# GTP cyclohydrolase and a nanobody: reading an interface change by change

## The starting design and how it sits

The target is GTP cyclohydrolase from Undibacterium, possibly one domain of the full protein. The binder is a nanobody, a single antibody domain that grips mainly with its loops, called CDRs. Residues are numbered sequentially along each chain shown, not by an antibody scheme.

Target sequence: MHYFLILVNYIRPLSEVDSHLQAHRDFLKTHYDAGHFLMSGARHPRDGGVILAQAPDVDTVAQWMKHDPFSVASVAEYQIIQWQASMSAAGWPLPEQAV

Starting nanobody sequence: QVQLVESGGSLVQPGGSLRLSCAASGRTSGIQIMGWFRQAPGKEREFVAAIYSHGGRTNYADSAKGRFTLSRDNTKNTVYLQMNSLKPDDTAVYYCAASRIYSLRIRPEYMDYWGQGTQVTVSS

Folding the sequences together gives this model.
């Protein structure tokens, strides 16, 4: 298991993105419930979002994001960065990281 | 930084074949995507083929599927584009490109590094 940063990049006007927002939130909930997603939020300025995830590999993450309602509606695109948590604040609840 | 050097562009007859190569040098560790774009006169630069460092998975534009094959030699940090059954519509400058960031869609704006380009001309 590895950490991933998912950059959600809006490619349509916010009004069109927002028309899919509830479906997107339902998609996120499924992945939160499964332990795949750890944290997420809108960027500032609001031109996209960020999702912190854990997965076996980047291709697994890519497969998940193909099913995001934002992706299905062609209102967002994604970039994925694999990273490793080597340092954290005391008491920060990071899941165990696999090699 | 990363430098990309293309070679192999030429004039070929319709139905012919051509092999392009792109050698990467510099800080090549961390490249997530490496591949080929092309630009015909008066047109926008378009995706042709790319290979992901993880797993070696390849992705092809519809216009390339079945005719073009992308391969990689990691020991030389080089990718190759074998182009078969070439058509006049394949005439373009072919650019090697690479990115340090994995993207699901491969678009020119997501690429960090570009080669100088190599001309492919398919003369009818």
């Amino acid at each position: 298991m590895h950490y991933f940063l998912i950059l959600v990049n809006y490619i349509r006007p916010l009004s069109e993105v927002d028309s899919h927002l509830q479906a997107h939130r339902d998609f996120l909930k499924t992945h939160y419930d499964a332990g795949h997603f750890l944290m997420s939020g809108a960027r500032h300025p609001r031109d996209g979002g960020v999702i912190l995830a854990q997965a076996p590999d980047v291709d697994t993450v890519a497969q998940w994001m193909k099913h995001d309602p934002f992706s299905v509606a062609s209102v967002a695109e994604y970039q994925i960065i694999q990273w490793q948590a080597s340092m954290s604040a005391a008491g920060w609840p990071l899941p165990e990281q696999a090699v | 930084q990363v430098q990309l050097v293309e070679s192999g562009g030429s004039l070929v007859q319709p139905g012919g074949s051509l092999r392009l190569s792109c050698a990467a040098s510099g800080r090549t560790s961390g490249i997530q995507i490496m591949g080929w774009f092309r630009q015909a006169p008066g047109k926008e630069r378009e995706f042709v083929a790319a290979i992901y460092s993880h797993g070696g998975r390849t992705n092809y534009a519809d216009s390339a599927k079945g005719r073009f094959t992308l391969s990689r030699d990691n020991t030389k940090n080089t990718v190759y584009l074998q182009m078969n059954s070439l058509k006049p519509d394949d005439t373009a400058v072919y650019y090697c490109a690479a990115s340090r960031i994995y993207s699901l869609r491969i678009r020119p704006e997501y690429m960090d590094y570009w080669g100088q380009g190599t001309q492919v001309t398919v003369s009818s």

Every structure here is modelled, and every effect on binding is a computed score rather than a laboratory measurement.

In the starting model, the nanobody lies across a target helix and a neighboring strand. From CDR2, His54 packs against the target's Asp57 and Val58 and hydrogen-bonds to Asp59, while Arg57 forms a salt bridge with Asp59.

CDR3 covers more ground. Tyr102 packs on Val58, Ala62 and Ile80, and hydrogen-bonds to Asp59. Leu104 packs on Ala62, Tyr78 and Ile80. The backbones of these two binder residues also hydrogen-bond to the target backbone, at Ile80 and Tyr78 respectively. Nearby, Ile101 rests on Gln79, Arg105 packs on Glu77, Arg107 forms a salt bridge with Glu77, and Tyr110 hydrogen-bonds to Glu77 while packing on Gln79.

Each variant below is compared with the parent sequence, meaning the best design so far.

## L104V and I106P

Can residue 104 be trimmed while residue 106 becomes a proline? L104V shortens a side chain that packs on the target's Ala62, Tyr78 and Ile80. I106P changes a CDR3 residue with no steady target contact.

The variant is predicted to bind about as well as the parent sequence, which stays unchanged. Val104 keeps all three packing partners and the backbone hydrogen bond to Tyr78, and Pro106 still touches nothing steadily. Valine is probably greasy enough to do leucine's job here.

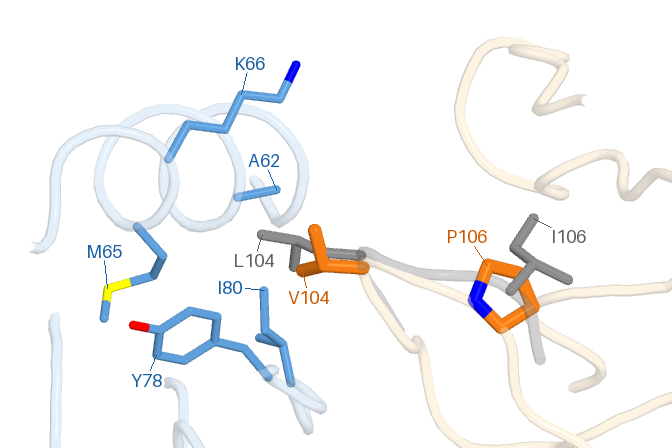
The L104V and I106P variant near target residues Ala62, Met65, Lys66, Tyr78 and Ile80, with old side chains in gray, new ones in orange and target residues in blue. In every panel, a dashed line is a polar contact in that particular model; some don't hold up in repeat predictions, and the text doesn't count them.

## H54S and G55N

What if two neighbors in CDR2 become small and polar? H54S replaces the histidine that packs on Asp57 and Val58 and hydrogen-bonds to Asp59. G55N adds a side chain where glycine makes no steady contact.

The pair brings a predicted gain, and both mutations join the parent sequence. Ser54 keeps the hydrogen bond to Asp59 but gives up the packing, while Asn55 adds its own hydrogen bond and packing at Asp59. Binder Arg57 loses its salt bridge there and now sits near the target's Lys66, a like charge. The likely benefit is two small polar groups serving one acid, though the two mutations are not tested apart.

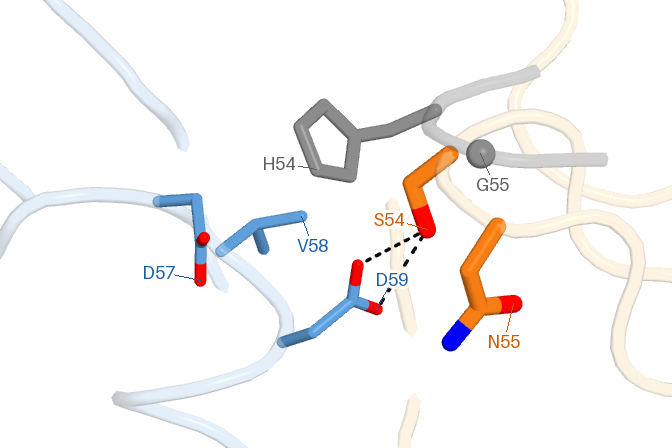
The H54S and G55N mutations beside target residues Asp57, Val58 and Asp59.

## G30S and Y102F

How much does one hydroxyl matter? Y102F removes it from a tyrosine that packs on Val58, Ala62 and Ile80 and hydrogen-bonds to Asp59. G30S, in CDR1, alters a residue without steady target contact.

This variant shows a plain predicted loss, so the parent sequence keeps Gly30 and Tyr102. Phe102 retains the packing and the backbone hydrogen bond to Ile80, but not the bond to Asp59. Ser54 also loses its hydrogen bond to Asp59, and Ser30 gains no contact. Losing polar partners for a charged acid is a reasonable explanation, although G30S cannot be ruled out as a contributor.

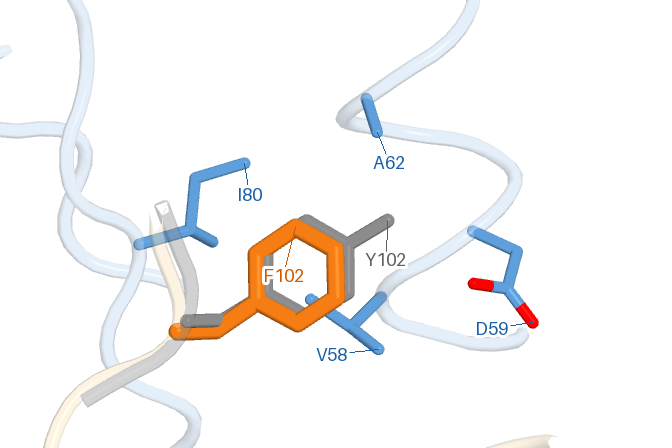
The Y102F mutation near target residues Val58, Asp59, Ala62 and Ile80.

## L104W and Y110V

Does a much larger side chain at 104 work alongside a smaller one at 110? In the current parent, Leu104 packs on Ala62, Met65, Tyr78 and Ile80, with a backbone hydrogen bond to Tyr78. Tyr110 hydrogen-bonds to Glu77 and packs on Glu77 and Gln79. The mutations are L104W and Y110V.

The predicted loss is large, and neither mutation is kept. Trp104 still packs widely, now reaching Lys66 too, but its backbone bond to Tyr78 disappears. The side chain of Ser103 picks up a hydrogen bond to Tyr78's backbone, while Asn55 no longer packs on Asp59. Val110 touches only Gln79. Tryptophan's bulk and valine's lack of a polar group may both hurt; their shares are unknown.

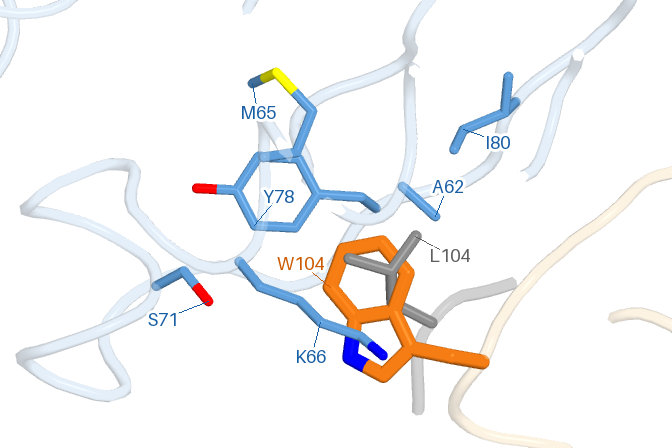
The L104W mutation among target residues Ala62, Met65, Lys66, Ser71, Tyr78 and Ile80.

## I101F and Y102V

Can the aromatic ring move one place along CDR3? I101F puts a ring where isoleucine packs on Gln79. Y102V removes the ring that packs on Val58, Ala62 and Ile80, along with the hydroxyl that bonds to Asp59.

The variant is predicted to bind far more weakly, and the parent sequence stands. The model offers no trustworthy placement, so new contacts cannot be read. Valine is smaller than tyrosine and cannot supply the side-chain hydrogen bond, a likely part of the problem, but the effect of I101F is not separated.

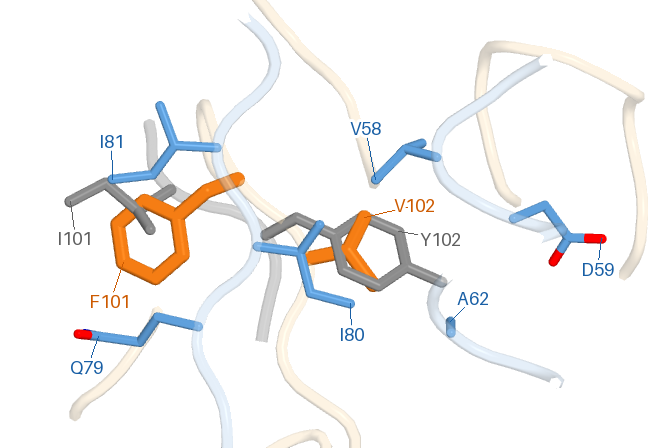
The I101F and Y102V mutations near target residues Val58, Asp59, Ala62, Gln79, Ile80 and Ile81.

## S54Y and Y110N

What happens when a tyrosine is added in CDR2 and another is removed from CDR3? S54Y enlarges a serine that hydrogen-bonds to Asp59. Y110N shrinks a tyrosine that hydrogen-bonds to Glu77 and packs on Glu77 and Gln79.

Again the predicted loss is large, and Ser54 and Tyr110 remain. The binding arrangement is too uncertain to assign contacts to either new residue. Tyr54 may be too bulky beside Asp59, and Asn110 lacks an aromatic ring, but the pair cannot say which matters more.

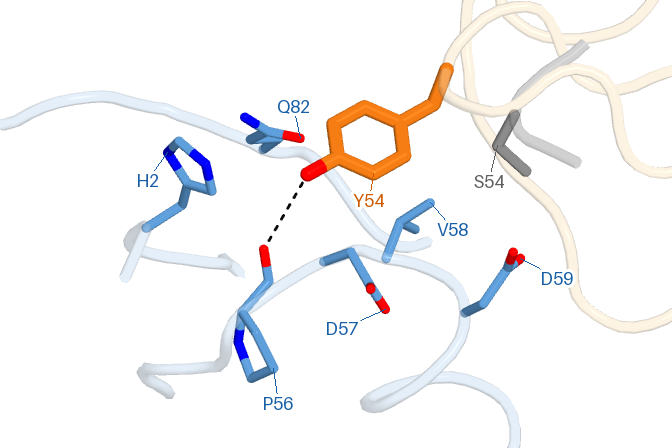
The S54Y mutation near target residues His2, Pro56, Asp57, Val58, Asp59 and Gln82.

## I101F and R107K

Is one positive charge as good as another at 107, with a ring again at 101? Ile101 packs on Gln79; Arg107 packs on Glu77 and forms a salt bridge with it. The mutations are I101F and R107K.

A large predicted loss follows, and the parent sequence is unchanged. Lys107 keeps both the packing and the salt bridge. Phe101 shifts its packing from Gln79 to Ile81, and Leu104 loses its packing on Ile80. Phenylalanine's size may disturb the neighboring contacts, but these modest changes do not fully explain so large a drop.

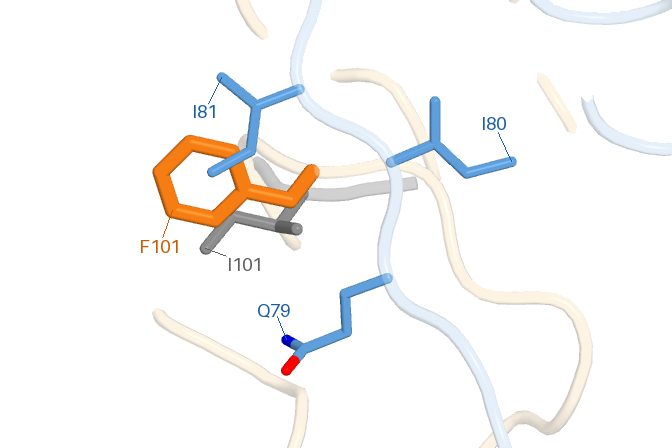
The I101F mutation near target residues Gln79, Ile80 and Ile81.

## N55Y and I101P

Can position 55 carry a ring while 101 becomes proline? Asn55 hydrogen-bonds to and packs on Asp59, and Ile101 packs on Gln79. N55Y and I101P replace them together.

The computed result is much weaker binding, so both original residues stay. No dependable pose emerges, leaving the new contacts unknown. Tyrosine is much larger than asparagine, and proline restricts the backbone; either could be at fault.

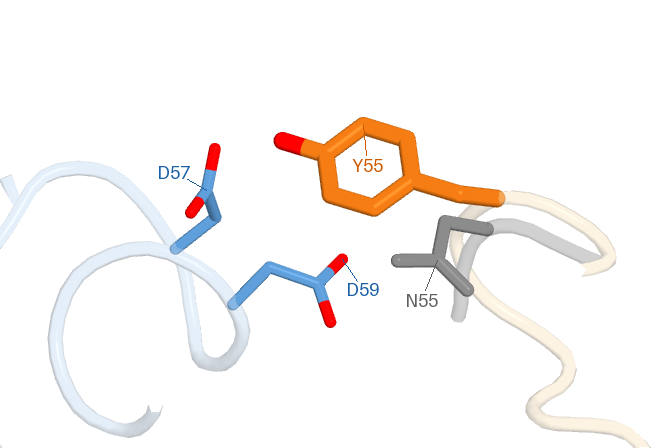
The N55Y mutation near target residues Asp57 and Asp59.

## L104I and D112Q

Does it matter how the carbons branch at 104, or whether 112 carries a charge? Leu104 packs on Ala62, Met65, Tyr78 and Ile80 and has its backbone bond to Tyr78. Asp112 makes no steady target contact. The mutations are L104I and D112Q.

The variant earns a predicted gain, and both mutations enter the parent sequence. Ile104 reproduces leucine's contacts, and Gln112 still has none. The contacts therefore do not explain the improvement, nor do they show which mutation provides it.

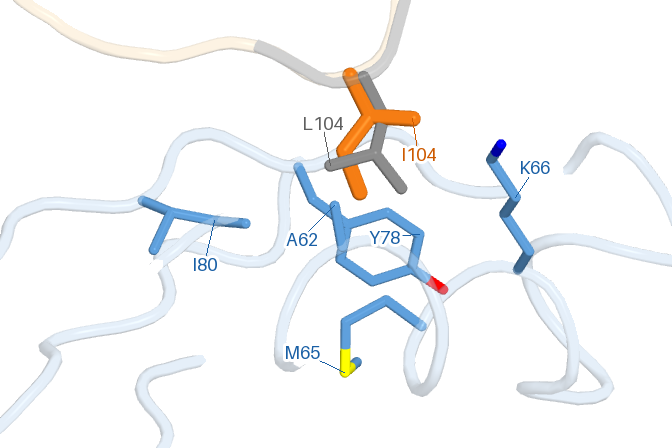
The L104I mutation near target residues Ala62, Met65, Lys66, Tyr78 and Ile80.

## Y102G and Y110K

What remains if one tyrosine loses its side chain and another becomes a lysine? In this parent model, Tyr102 packs on Val58, Ala62 and Ile80 and keeps its backbone bond to Ile80. Tyr110 hydrogen-bonds to Glu77 and packs on Glu77 and Gln79. The changes are Y102G and Y110K.

The predicted loss is large, and both tyrosines are retained. Gly102 keeps only the backbone bond, while Lys110 gains a salt bridge with Glu77. Elsewhere, Gln32 packs on Val58, and Tyr52 and Arg57 pack on Asp59, but Ser54 loses its bond to Asp59 and Ile104 loses both its backbone bond and its packing on Ile80. The new charge pair apparently does not repay the missing tyrosine packing.

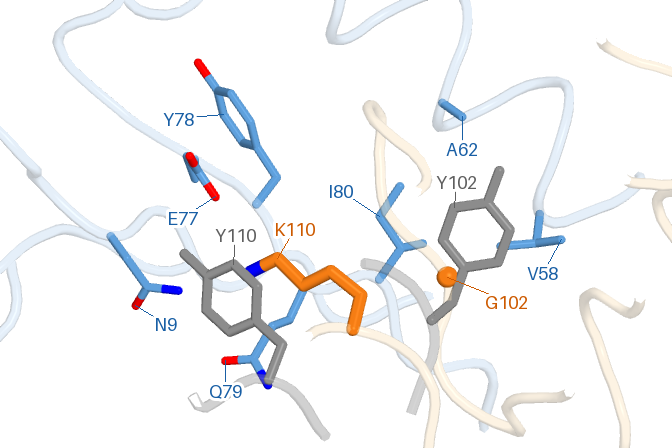
The Y102G and Y110K mutations near target residues Asn9, Val58, Ala62, Glu77, Tyr78, Gln79 and Ile80.

## N55K and Y102L

Can a positive charge face Asp59 while a greasy, non-aromatic residue fills 102? Asn55 hydrogen-bonds to and packs on Asp59; Tyr102 packs on Val58, Ala62 and Ile80. The mutations are N55K and Y102L.

Predicted binding falls sharply, and the parent sequence holds. The model cannot place this variant reliably, so whether Lys55 meets Asp59 is unknown. Leucine keeps some greasiness but lacks tyrosine's ring and hydroxyl, which may contribute to the loss.

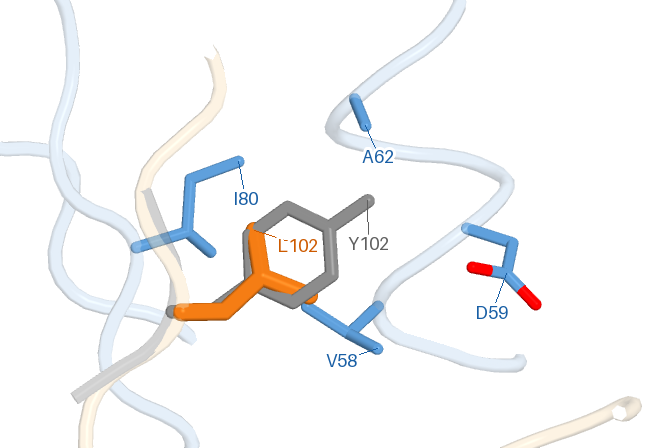
The Y102L mutation near target residues Val58, Asp59, Ala62 and Ile80.

## N55S and I104L

What if residue 55 gets shorter and 104 returns to leucine? Asn55 hydrogen-bonds to and packs on Asp59. Ile104 packs on Ala62, Met65, Tyr78 and Ile80, with its backbone bond to Tyr78. N55S and I104L change both.

There is essentially no predicted change, and the parent sequence keeps Asn55 and Ile104. Ser55 only grazes Asp59, whereas Leu104 preserves every contact of isoleucine. The similar greasy character of leucine and isoleucine fits this tolerance, although opposing small effects could also cancel.

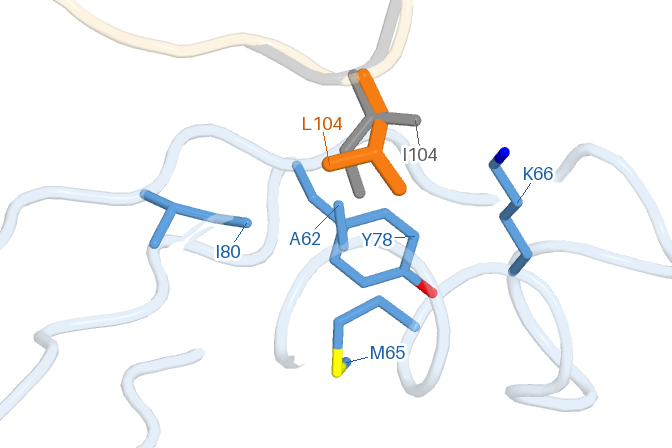
The I104L mutation near target residues Ala62, Met65, Lys66, Tyr78 and Ile80.

## G56D

Does a negative charge in CDR2 matter if it stands clear of the target? G56D alters a glycine with no steady target contact.

Predicted binding is practically level, so Gly56 stays. Asp56 also makes no steady contact, which plausibly explains the small effect.

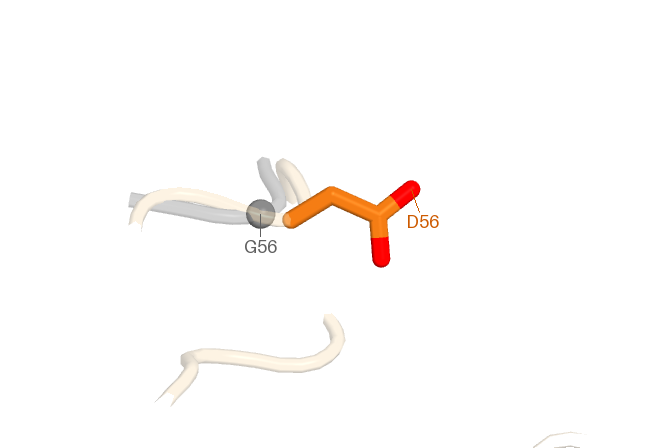
The G56D mutation, with no target residue close enough to be drawn.

## E109R

What does reversing a charge near the end of CDR3 do? E109R replaces an acid that has no steady target contact with a base.

This single mutation gives a predicted gain and is carried forward. Arg109 makes only marginal contact with Ile11. A positive charge may suit the general neighborhood of acidic Glu77 better than a negative one, but no direct contact with an acid confirms that.

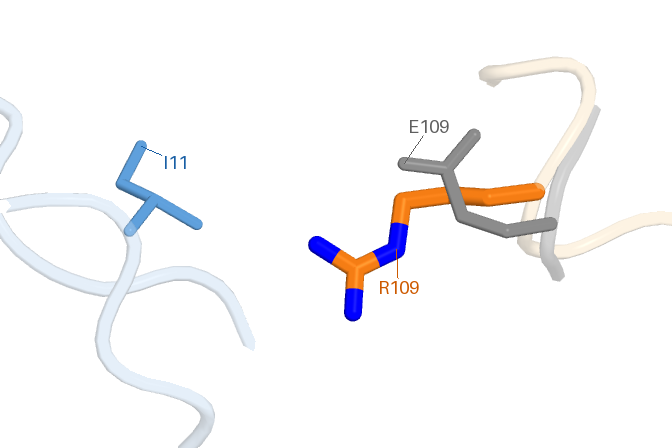
The E109R mutation near target residue Ile11.

## Y102Q and S103R

Can polar reach replace the ring at 102, with a long charged neighbor? Tyr102 packs on Val58, Ala62 and Ile80, with a side-chain hydrogen bond to Asp59 and a backbone bond to Ile80. Ser103 lightly touches Tyr78 and Gln79. The mutations are Y102Q and S103R.

The variant has a large predicted loss, leaving the parent sequence as it is. Its pose is unreliable, so no replacement contacts can be named. Glutamine is polar but lacks an aromatic ring, a likely weakness here; the bulk and charge of Arg103 may add to it.

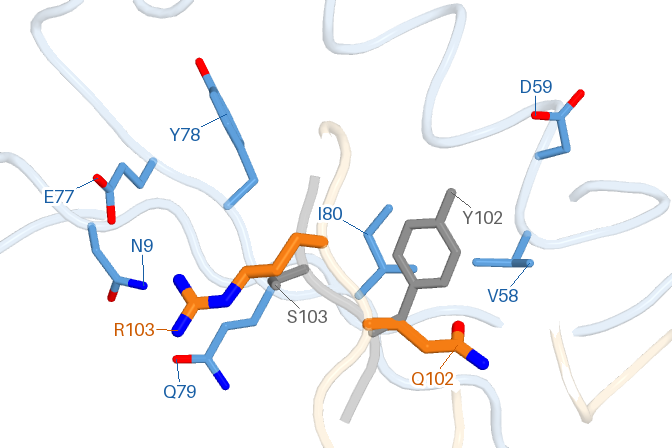
The Y102Q and S103R mutations near target residues Asn9, Val58, Asp59, Glu77, Tyr78, Gln79 and Ile80.

## R57Q and I104V

Can the charge at 57 go while 104 is trimmed? Arg57 lies near Lys66, a like charge. Ile104 packs on Ala62, Met65, Lys66, Tyr78 and Ile80 and keeps its backbone bond to Tyr78. The mutations are R57Q and I104V.

The prediction barely moves, and neither mutation is adopted. Gln57 has no steady contact. Val104 loses Met65 and Ile80 but keeps the other packing and the backbone bond. Relief from the like charge may offset the reduced packing, though the pair cannot prove it.

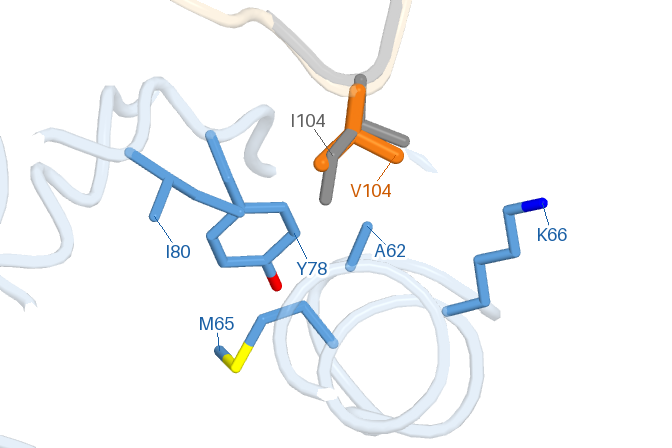
The I104V mutation near target residues Ala62, Met65, Lys66, Tyr78 and Ile80.

## The best design

The overall best carries H54S, G55N, L104I, E109R and D112Q, with a large predicted gain over the starting design and a confidently modelled interface.

Final nanobody sequence: QVQLVESGGSLVQPGGSLRLSCAASGRTSGIQIMGWFRQAPGKEREFVAAIYSSNGRTNYADSAKGRFTLSRDNTKNTVYLQMNSLKPDDTAVYYCAASRIYSIRIRPRYMQYWGQGTQVTVSS

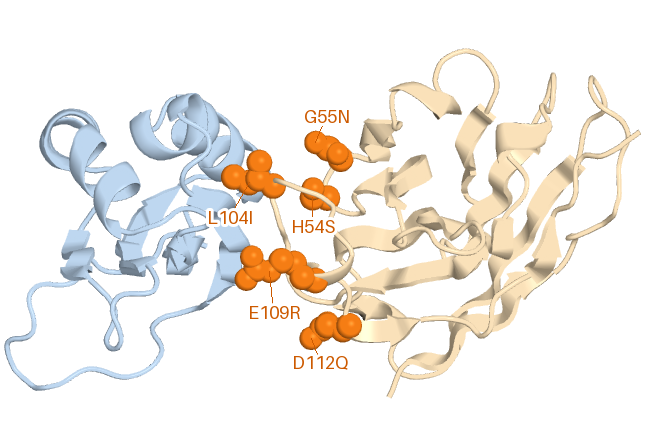
The whole final complex, with the target in pale blue, the binder in pale orange and the side chains that differ from the start as orange spheres.

## What this target wants from a binder

The predictions favor a CDR3 that lies along the target's strand and reaches its helix. Tyrosine at binder position 102 looks central: its ring packs on Val58, Ala62 and Ile80, and its hydroxyl can serve Asp59. Phenylalanine accompanies a plain loss; valine, glycine, leucine and glutamine accompany large ones. Each comes with a second mutation, so the pattern is stronger than any single case.

Position 104 wants a mid-sized greasy side chain. Leucine, isoleucine and valine all appear workable, while tryptophan is best avoided, with the caution that it is tested only beside Y110V. Tyrosine is favored at 110, near Glu77 and Gln79, and isoleucine at 101; their tested replacements all occur in pairs with large losses.

Around Asp59, small polar residues at 54 and 55 are favored. Bulky tyrosine at either position, or lysine at 55, is a poor bet, though none is tested alone. Near Glu77, positive charge makes sense: Arg105 and Arg107 both contact it. Lysine can keep the salt bridge at 107, but its effect on binding is not isolated.

Arg57 seems dispensable, given the near-neutral result with glutamine and I104V. Arginine at 109 has the clearest support, because it is tested alone. Asp56 brings no benefit, and the value of Gln112 remains tied to L104I.